# Mutating an antibody Fv against a HicA family toxin

The target is a type II toxin-antitoxin system HicA family toxin from Pseudomonadota.

Target sequence: MYNIQKKRKGKQKCLPYGYNTWQGGAVKQSEFRRWLESQGVDVTNGTNHLKLRYHDKRSVMPRHPGDEIKDTLRKAILKQLGLN

Starting antibody, with heavy and light chains each numbered sequentially: VH: EVQLVESGGGLVQPGGSLRLSCAASGFTLSNYYMNWVRQAPGKGLEWVGEILVSAASYTTHYAESVKGRFTISRDDSKNSLYLQMNSLKTEDTAVYYCARLPVDPKVTGDPNADYAPWGQGTTVTVSS VL: DIVMTQTPLSLSVTPGQPASISCKSSQSLLAALGVNLLNWVLQKPGQSPQRLIYEASNRFSGVPDRFSGSGSGTDFTLKISRVEAEDVGVYYCMQDMGPRTFGQGTKLEIK

Folding the sequences together gives this model.
């Protein structure tokens, strides 16, 4: 678990995901979805997956809100959307 | 019974306007992203646009051919979807369908979530 | 926009024989998780379109197992192992990667 107290406040713009609220290298799908939407990512429902669109880039992610999104998958999605 | 019924089509002159409606029954519209698709006489299918749900601020996306002229809206309390068409052109002549995307039942709790209905269509003719 | 190209545009098949329809996209439809965002729909004569296949290879509920989809990236195929009279209509591929676009359609007829 990352420790969010290791830090300052005010403007924590260098700590997107992976900062401490606990993530252990993983994040809940619902939390990642909210963050993606806050960045301007369009999220639509697909049959088995959520479909992600950012500008001209596309990706998918698991659809169940309680699923953990492992760090490797999160990074792959961000790379595919150009948000890394 | 899951059903989508379009209405509001008709004959209109170029430059005119029409508003299409799509009434949903047998399911709760507010759980689903919705689409409009059209088919010109003797031609294939063309996507017109989509509208997302309340959680996504009802964001809309449009095909380039209709952008700026068409507006999709919904009224979840009336279980209805709308397409406002302005500045109509002869190439907008088509049958217009509303269509629901399937959604995993585990997300919505709706046992028919993976069923993907299309309506029967409503005809728009733009003719001078 | 992502351009979807179907071949052939028309297909005439003896009942009981197989049919194969190709769909090619101008851009890759392969997303994360190895998922191809490609669907197939059928429009039977006088009817609204109906869904057949999602994510390139998965049949929707109620679609007979004689229908199968395959392919990845930019090249996709819909196969019908034994064509029946009820399979007549126009088949479209549709991409879900960006703003949706359809192929031109492939009309399947019985000869």
């Amino acid at each position: 678990m990352y420790n969010i107290q290791k830090k300052r406040k005010g403007k924590q713009k260098c700590l997107p995901y992976g900062y401490n609220t606990w993530q252990g290298g993983a994040v809940k799908q619902s939390e990642f979805r909210r963050w993606l939407e806050s960045q301007g990512v369009d999220v639509t429902n697909g049959t088995n997956h959520l479909k992600l669109r950012y500008h001209d880039k596309r990706s998918v992610m698991p659809r169940h809100p309680g699923d953990e999104i492992k760090d490797t998958l999160r990074k792959a999605i961000l790379k595919q959307l150009g948000l890394n | 019974e899951v059903q989508l019924v379009e209405s509001g089509g008709g004959l209109v002159q170029p430059g005119g306007s029409l508003r299409l409606s799509c009434a949903a029954s047998g399911f709760t519209l507010s759980n689903y992203y919705m689409n409009w698709v059209r088919q010109a006489p003797g031609k294939g299918l063309e996507w017109v646009g989509e509208i997302l749900v309340s959680a996504a601020s009802y964001t809309t996306h449009y095909a380039e051919s209709v952008k700026g002229r068409f507006t999709i809206s919904r009224d979840d309390s009336k279980n209805s979807l709308y397409l406002q068409m302005n500045s109509l052109k002869t190439e907008d002549t088509a049958v217009y369908y509303c269509a629901r995307l399937p959604v995993d039942p585990k997300v919505t709790g709706d046992p028919n979530a993976d069923y993907a209905p299309w309506g029967q269509g409503t005809t728009v003719t733009v003719s001078s | 926009d992502i351009v979807m190209t179907q071949t052939p545009l028309s297909l005439s098949v003896t009942p009981g024989q197989p049919a194969s329809i190709s769909c090619k996209s101008s851009q890759s439809l392969l997303a994360a998780l190895g998922v191809n965002l490609l669907n197939w729909v059928l429009q039977k004569p006088g009817q609204s379109p109906q869904r057949l296949i999602y994510e390139a290879s998965n049949r929707f509920s109620g679609v007979p197992d004689r229908f199968s989809g395959s392919g990845s990236g930019t090249d996709f195929t819909l196969k019908i192992s034994r064509v029946e009279a009820e399979d007549v209509g126009v088949y479209y591929c549709m991409q879900d990667m960006g703003p949706r676009t359809f192929g031109q359609g492939t009309k399947l007829e019985i000869k």

All structures and outcomes here are computed predictions, and none has been tested by experiment.

## Tryptophan in place of light Arg100

Suppose tryptophan is introduced in place of light Arg100, in CDR-L3. What happens to binding?

Probably little changes. Neither side chain keeps a steady contact with the target, which may explain the indifference. The starting design remains the baseline, the best design so far.

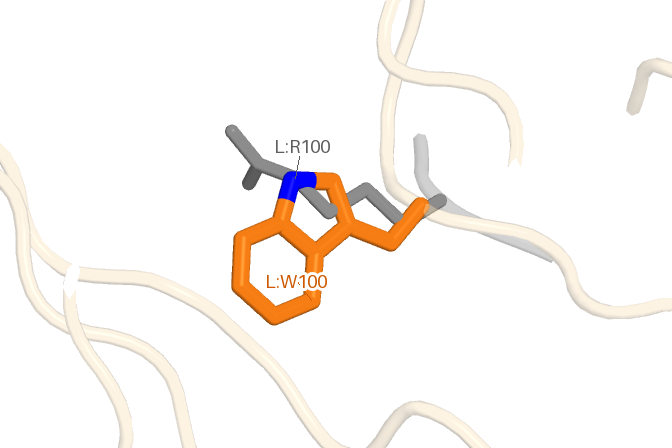
Tryptophan (orange) in place of light Arg100 (gray), with the old binder laid onto the new pose and no target residue (blue in other close-ups) near enough to draw. In every panel, a dashed line is a polar contact in that particular model; only those that persist from model to model count as bonds in the text.

## Asparagine in place of light Glu55

Which binds more strongly, the baseline or a mutant with asparagine in place of light Glu55?

The baseline is predicted to. This CDR-L2 glutamate hydrogen-bonds to target His49, and with asparagine the antibody cannot be placed reliably on the target. The shorter, neutral amide may be unable to keep that bond.

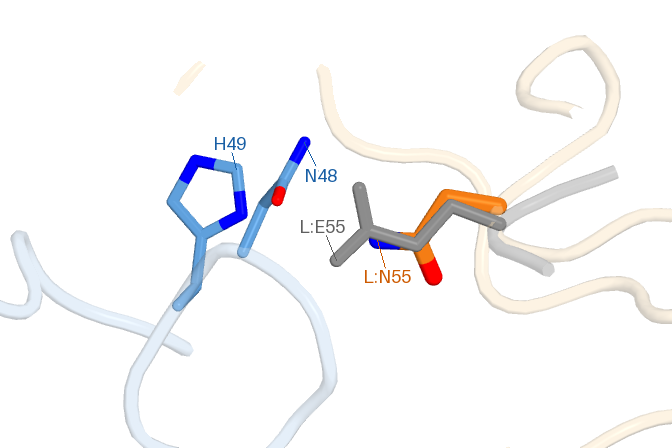
Asparagine in place of light Glu55, with target Asn48 and His49.

## Lysine in place of heavy Leu52

Does lysine in place of heavy Leu52, in CDR-H2, raise, lower or preserve binding?

It lowers predicted binding, so leucine stays. The leucine has no steady target partner and the mutant's binding mode is uncertain, so the contacts do not explain the loss.

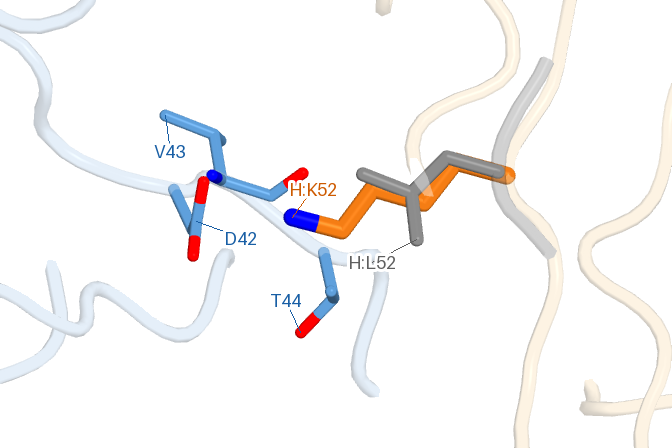
Lysine in place of heavy Leu52, laid onto the baseline pose, with target Asp42, Val43 and Thr44.

## Arginine in place of light Gly98

Does the mutant with arginine in place of light Gly98 gain or lose affinity?

It is expected to lose affinity and is set aside. The CDR-L3 glycine just grazes target Arg58, and the mutant yields no dependable complex. A long, positive side chain plausibly crowds or repels that target arginine.

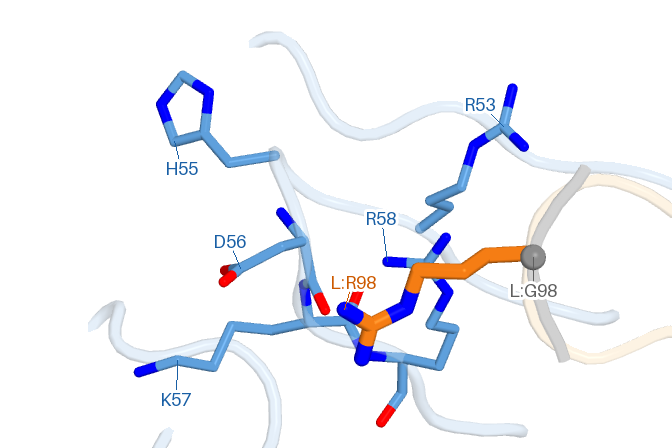
Arginine in place of light Gly98, laid onto the baseline pose, with target Arg53, His55, Asp56, Lys57 and Arg58.

## Glutamate in place of heavy Leu101

Suppose CDR-H3 carries glutamate in place of heavy Leu101. What happens to binding?

It likely improves. Leucine makes no lasting target contact, whereas glutamate forms a salt bridge with Lys51 on a target strand, suggesting that charge pairing drives the gain. Elsewhere, heavy Asp104 now rests against target Thr47, light Pro99 meets target Asp56, and light Gly98 gains a backbone hydrogen bond to target Arg58. This mutant becomes the baseline.

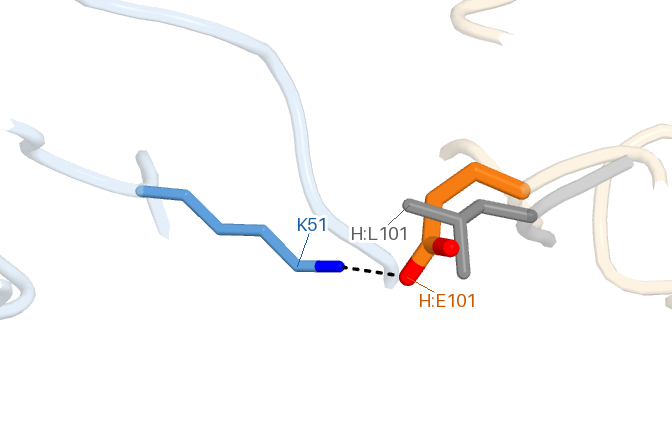
Glutamate in place of heavy Leu101, with target Lys51 and the old binder laid onto the new pose.

## Threonine in place of light Ala31

With threonine in place of light Ala31, which binds more strongly, mutant or baseline?

The mutant is predicted to be stronger. In CDR-L1, alanine only brushes target Val60 and Gln80, while threonine sits against the strand residues Ser59 and Val60, probably filling the space better. Light Ala32 also gains contact with target Ala76, although heavy Asp104 leaves target Thr47 and light Pro99 leaves target Asp56. The threonine joins heavy Glu101 in the baseline.

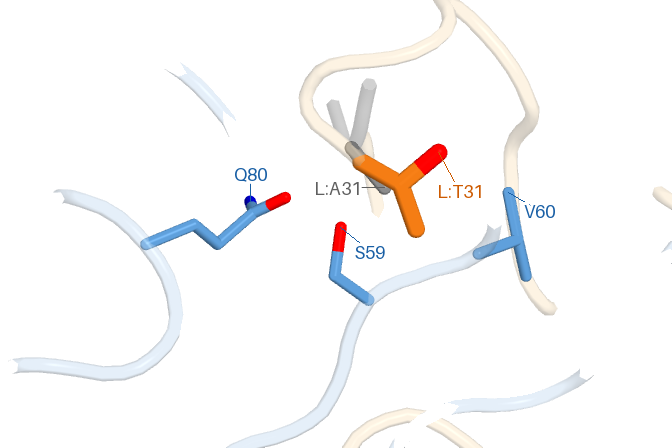
Threonine in place of light Ala31, with target Ser59, Val60 and Gln80.

## Glutamine in place of light Val35

Does glutamine in place of light Val35 raise, lower or preserve binding?

It lowers predicted binding sharply, so valine stays. This CDR-L1 residue lies against target His49 and Val60, and the mutant has no well-defined fit. A longer, polar side chain seems ill suited to a compact, largely nonpolar contact.

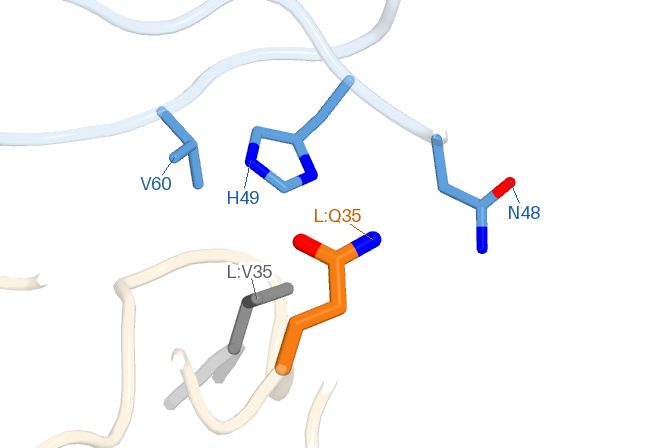
Glutamine in place of light Val35, with target Asn48, His49 and Val60.

## Tyrosine in place of light Glu55

Does the antibody gain or lose affinity with tyrosine in place of light Glu55?

It loses a great deal of predicted affinity. In the baseline, glutamate hydrogen-bonds to Asn48 and His49 in a target loop, but with tyrosine no trustworthy arrangement emerges. Since the smaller asparagine also falls short, glutamate's charge and reach probably matter, and it is retained.

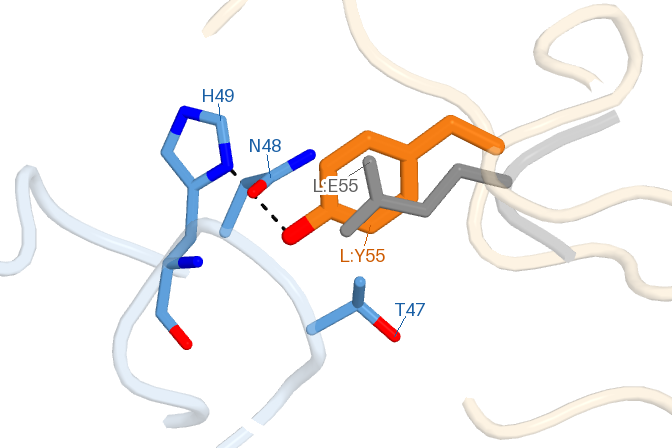
Tyrosine in place of light Glu55, with target Thr47, Asn48 and His49.

## Phenylalanine in place of light Ala32

Suppose phenylalanine is put in place of light Ala32. How does binding respond?

It probably weakens greatly. The CDR-L1 alanine nestles against Ala76 and Ile77 on a target helix, while its backbone hydrogen-bonds to target Gln80. The mutant's placement is uncertain, perhaps because a ring cannot fit where a methyl group sits. Alanine stays.

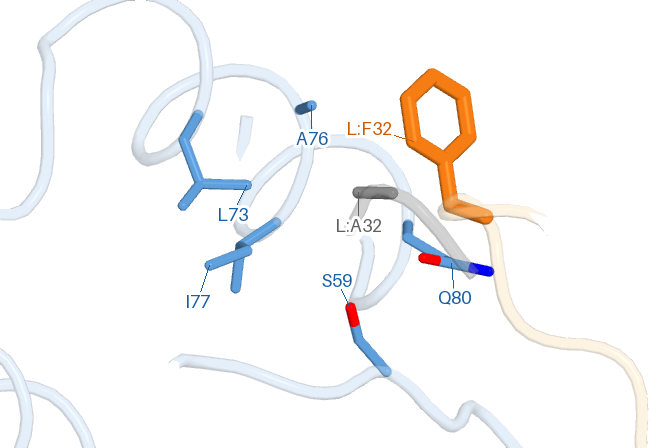
Phenylalanine in place of light Ala32, with target Ser59, Leu73, Ala76, Ile77 and Gln80.

## Tryptophan in place of light Met97

How does tryptophan in place of light Met97, in CDR-L3, rank against the baseline?

The baseline is computed to bind more strongly and is kept. Methionine leans on target Arg58, whereas tryptophan meets target Gln80. Light Thr31 loses target Ser59, and light Asp96 loses a salt bridge with target Lys51. The bulky ring may shift the interface at a cost that new heavy-chain contacts with target Asp42, Gly46 and His55 do not repay.

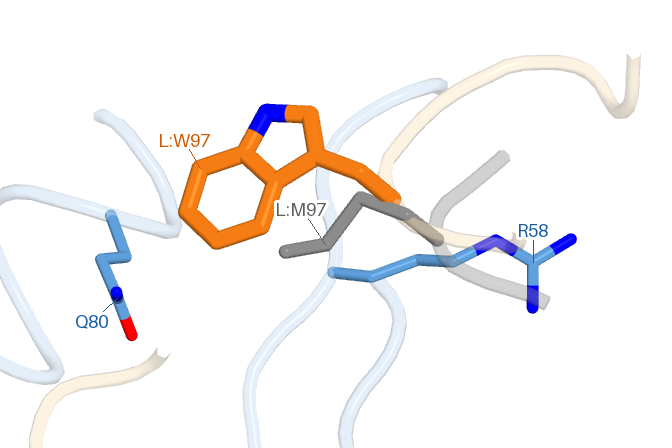
Tryptophan in place of light Met97, with target Arg58 and Gln80.

## Asparagine in place of light Ala32

Is binding raised, lowered or preserved by asparagine in place of light Ala32?

It is predicted to fall steeply, so alanine stays. Its close fit against target Ala76, Ile77 and Gln80 gives way to an unreliable complex. Polar asparagine and nonpolar phenylalanine both fare badly, which points to size as the likely limit beside this helix.

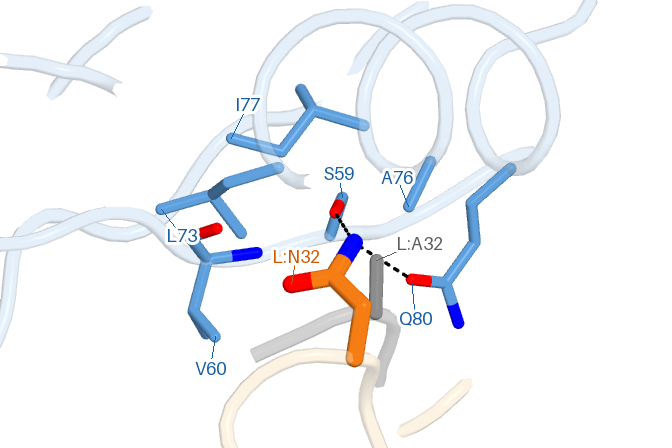
Asparagine in place of light Ala32, with target residues including Ala76, Ile77 and Gln80.

## Isoleucine in place of light Leu33

Is affinity gained or lost with isoleucine in place of light Leu33, in CDR-L1?

Predicted affinity drops, and leucine remains. Both side chains touch target His49, Val60, Met61, Pro62 and Leu73, so the local contacts do not explain it. Farther off, heavy His61 loses its hydrogen bond and packing with target Arg53, and heavy Val103 leaves target Asn45. Branching nearer the backbone may alter how the antibody sits.

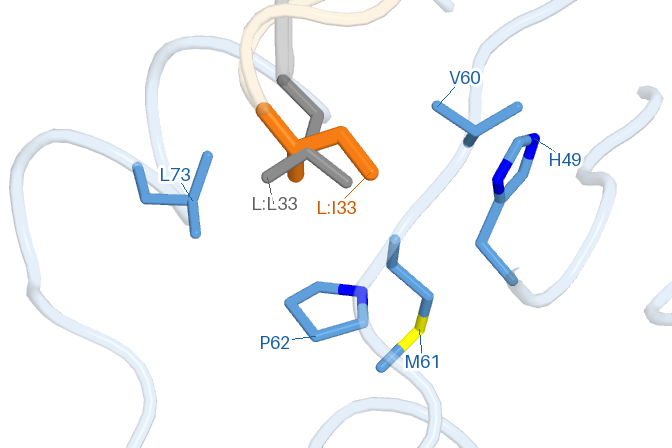
Isoleucine in place of light Leu33, with target His49, Val60, Met61, Pro62 and Leu73.

## Aspartate in place of heavy Tyr33

Suppose CDR-H1 has aspartate in place of heavy Tyr33. What happens to binding?

It likely improves a great deal. Tyrosine lies against target Thr44 and hydrogen-bonds to the backbone of target Asn45. Aspartate keeps the Thr44 contact, hydrogen-bonds to it, and forms a salt bridge with target Lys51. A short acid apparently suits both the hydroxyl and the positive charge.

Heavy Glu50 now presses on target Arg53, and heavy Leu52 and Ala56 on target Asp42. These gains seem to outweigh the loss of heavy His61's hydrogen bond to target Arg53, heavy Val103's contact with target Asn45, and light Asp96's bridge to target Lys51. The mutant becomes the baseline.

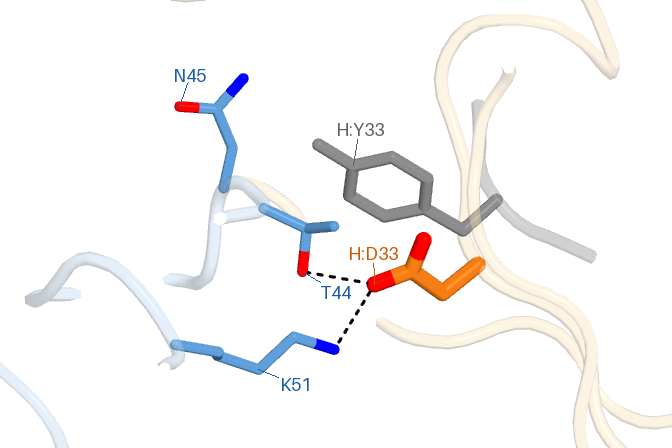
Aspartate in place of heavy Tyr33, with target Thr44, Asn45 and Lys51.

## Threonine in place of light Leu30

Which binds more strongly, the baseline or a mutant with threonine in place of light Leu30?

Neither; they look equivalent in the predictions. This CDR-L1 position hydrogen-bonds to target Gln80 through its backbone with either residue, which probably explains the tolerance. Light Arg100 no longer lies near the like-charged target Arg53, but no clear benefit follows. The baseline keeps leucine.

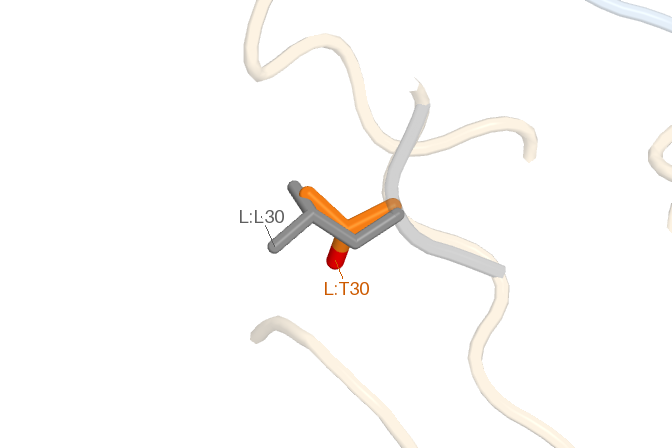
Threonine in place of light Leu30, with no target residue near enough to draw.

## Lysine in place of light Leu33

Does lysine in place of light Leu33 raise, lower or preserve binding?

It greatly lowers modelled binding, and the mutation is dropped. Lysine still reaches target His49, Val60, Met61 and Pro62 but loses Leu73. Elsewhere, heavy Glu50 stops pressing on target Arg53, heavy Val107 meets target Arg63, and light Arg100 moves away from target Arg58. A charge in this mostly nonpolar patch is probably costly, and the isoleucine result suggests that shape matters too.

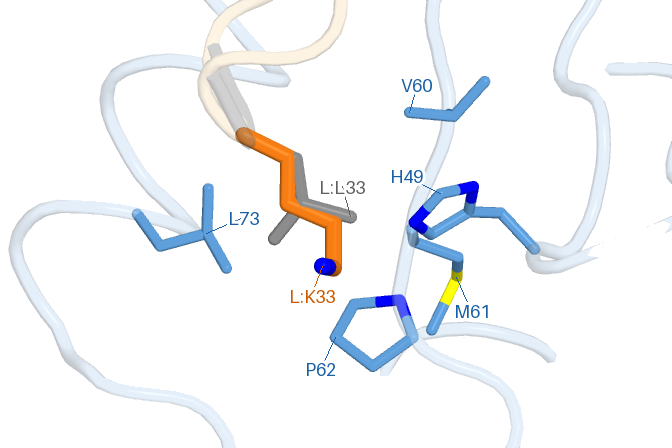
Lysine in place of light Leu33, with target His49, Val60, Met61, Pro62 and Leu73.

## The mutations carried forward

The best design has glutamate in place of heavy Leu101, threonine in place of light Ala31 and aspartate in place of heavy Tyr33. It is predicted to bind far better than the start, with a confidently modelled interface.

Final sequence: VH: EVQLVESGGGLVQPGGSLRLSCAASGFTLSNYDMNWVRQAPGKGLEWVGEILVSAASYTTHYAESVKGRFTISRDDSKNSLYLQMNSLKTEDTAVYYCAREPVDPKVTGDPNADYAPWGQGTTVTVSS VL: DIVMTQTPLSLSVTPGQPASISCKSSQSLLTALGVNLLNWVLQKPGQSPQRLIYEASNRFSGVPDRFSGSGSGTDFTLKISRVEAEDVGVYYCMQDMGPRTFGQGTKLEIK

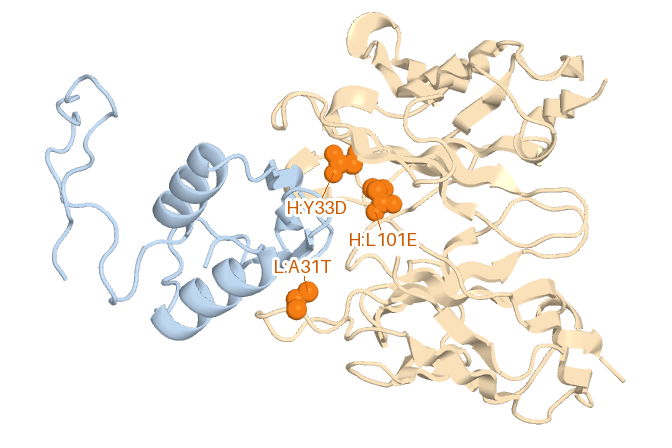
The whole final complex, with the target pale blue, the binder pale orange and side chains that differ from the start as orange spheres.

## What does this target want from a binder?

The predictions favor acids facing the target's basic residues, above all aspartate at heavy 33 and glutamate at heavy 101 beside target Lys51. Heavy Glu50 and light Asp96 also pair with target Arg53 and Arg58, and heavy Asp104 with target Arg63, though no mutant tests them. Glutamate is preferred at light 55, for hydrogen bonds to target Asn48 and His49.

In CDR-L1, they favor a close fit: threonine at light 31 and valine at light 35 against target Val60, a small alanine at light 32 against the helix, and leucine at light 33 in the nonpolar patch. Light 30 and 100 tolerate the replacements tried.

They disfavor larger side chains at light 32, tryptophan at light 97, isoleucine at light 33, glutamine at light 35, loss of the acid at light 55, and new positive charges at heavy 52, light 33 or light 98.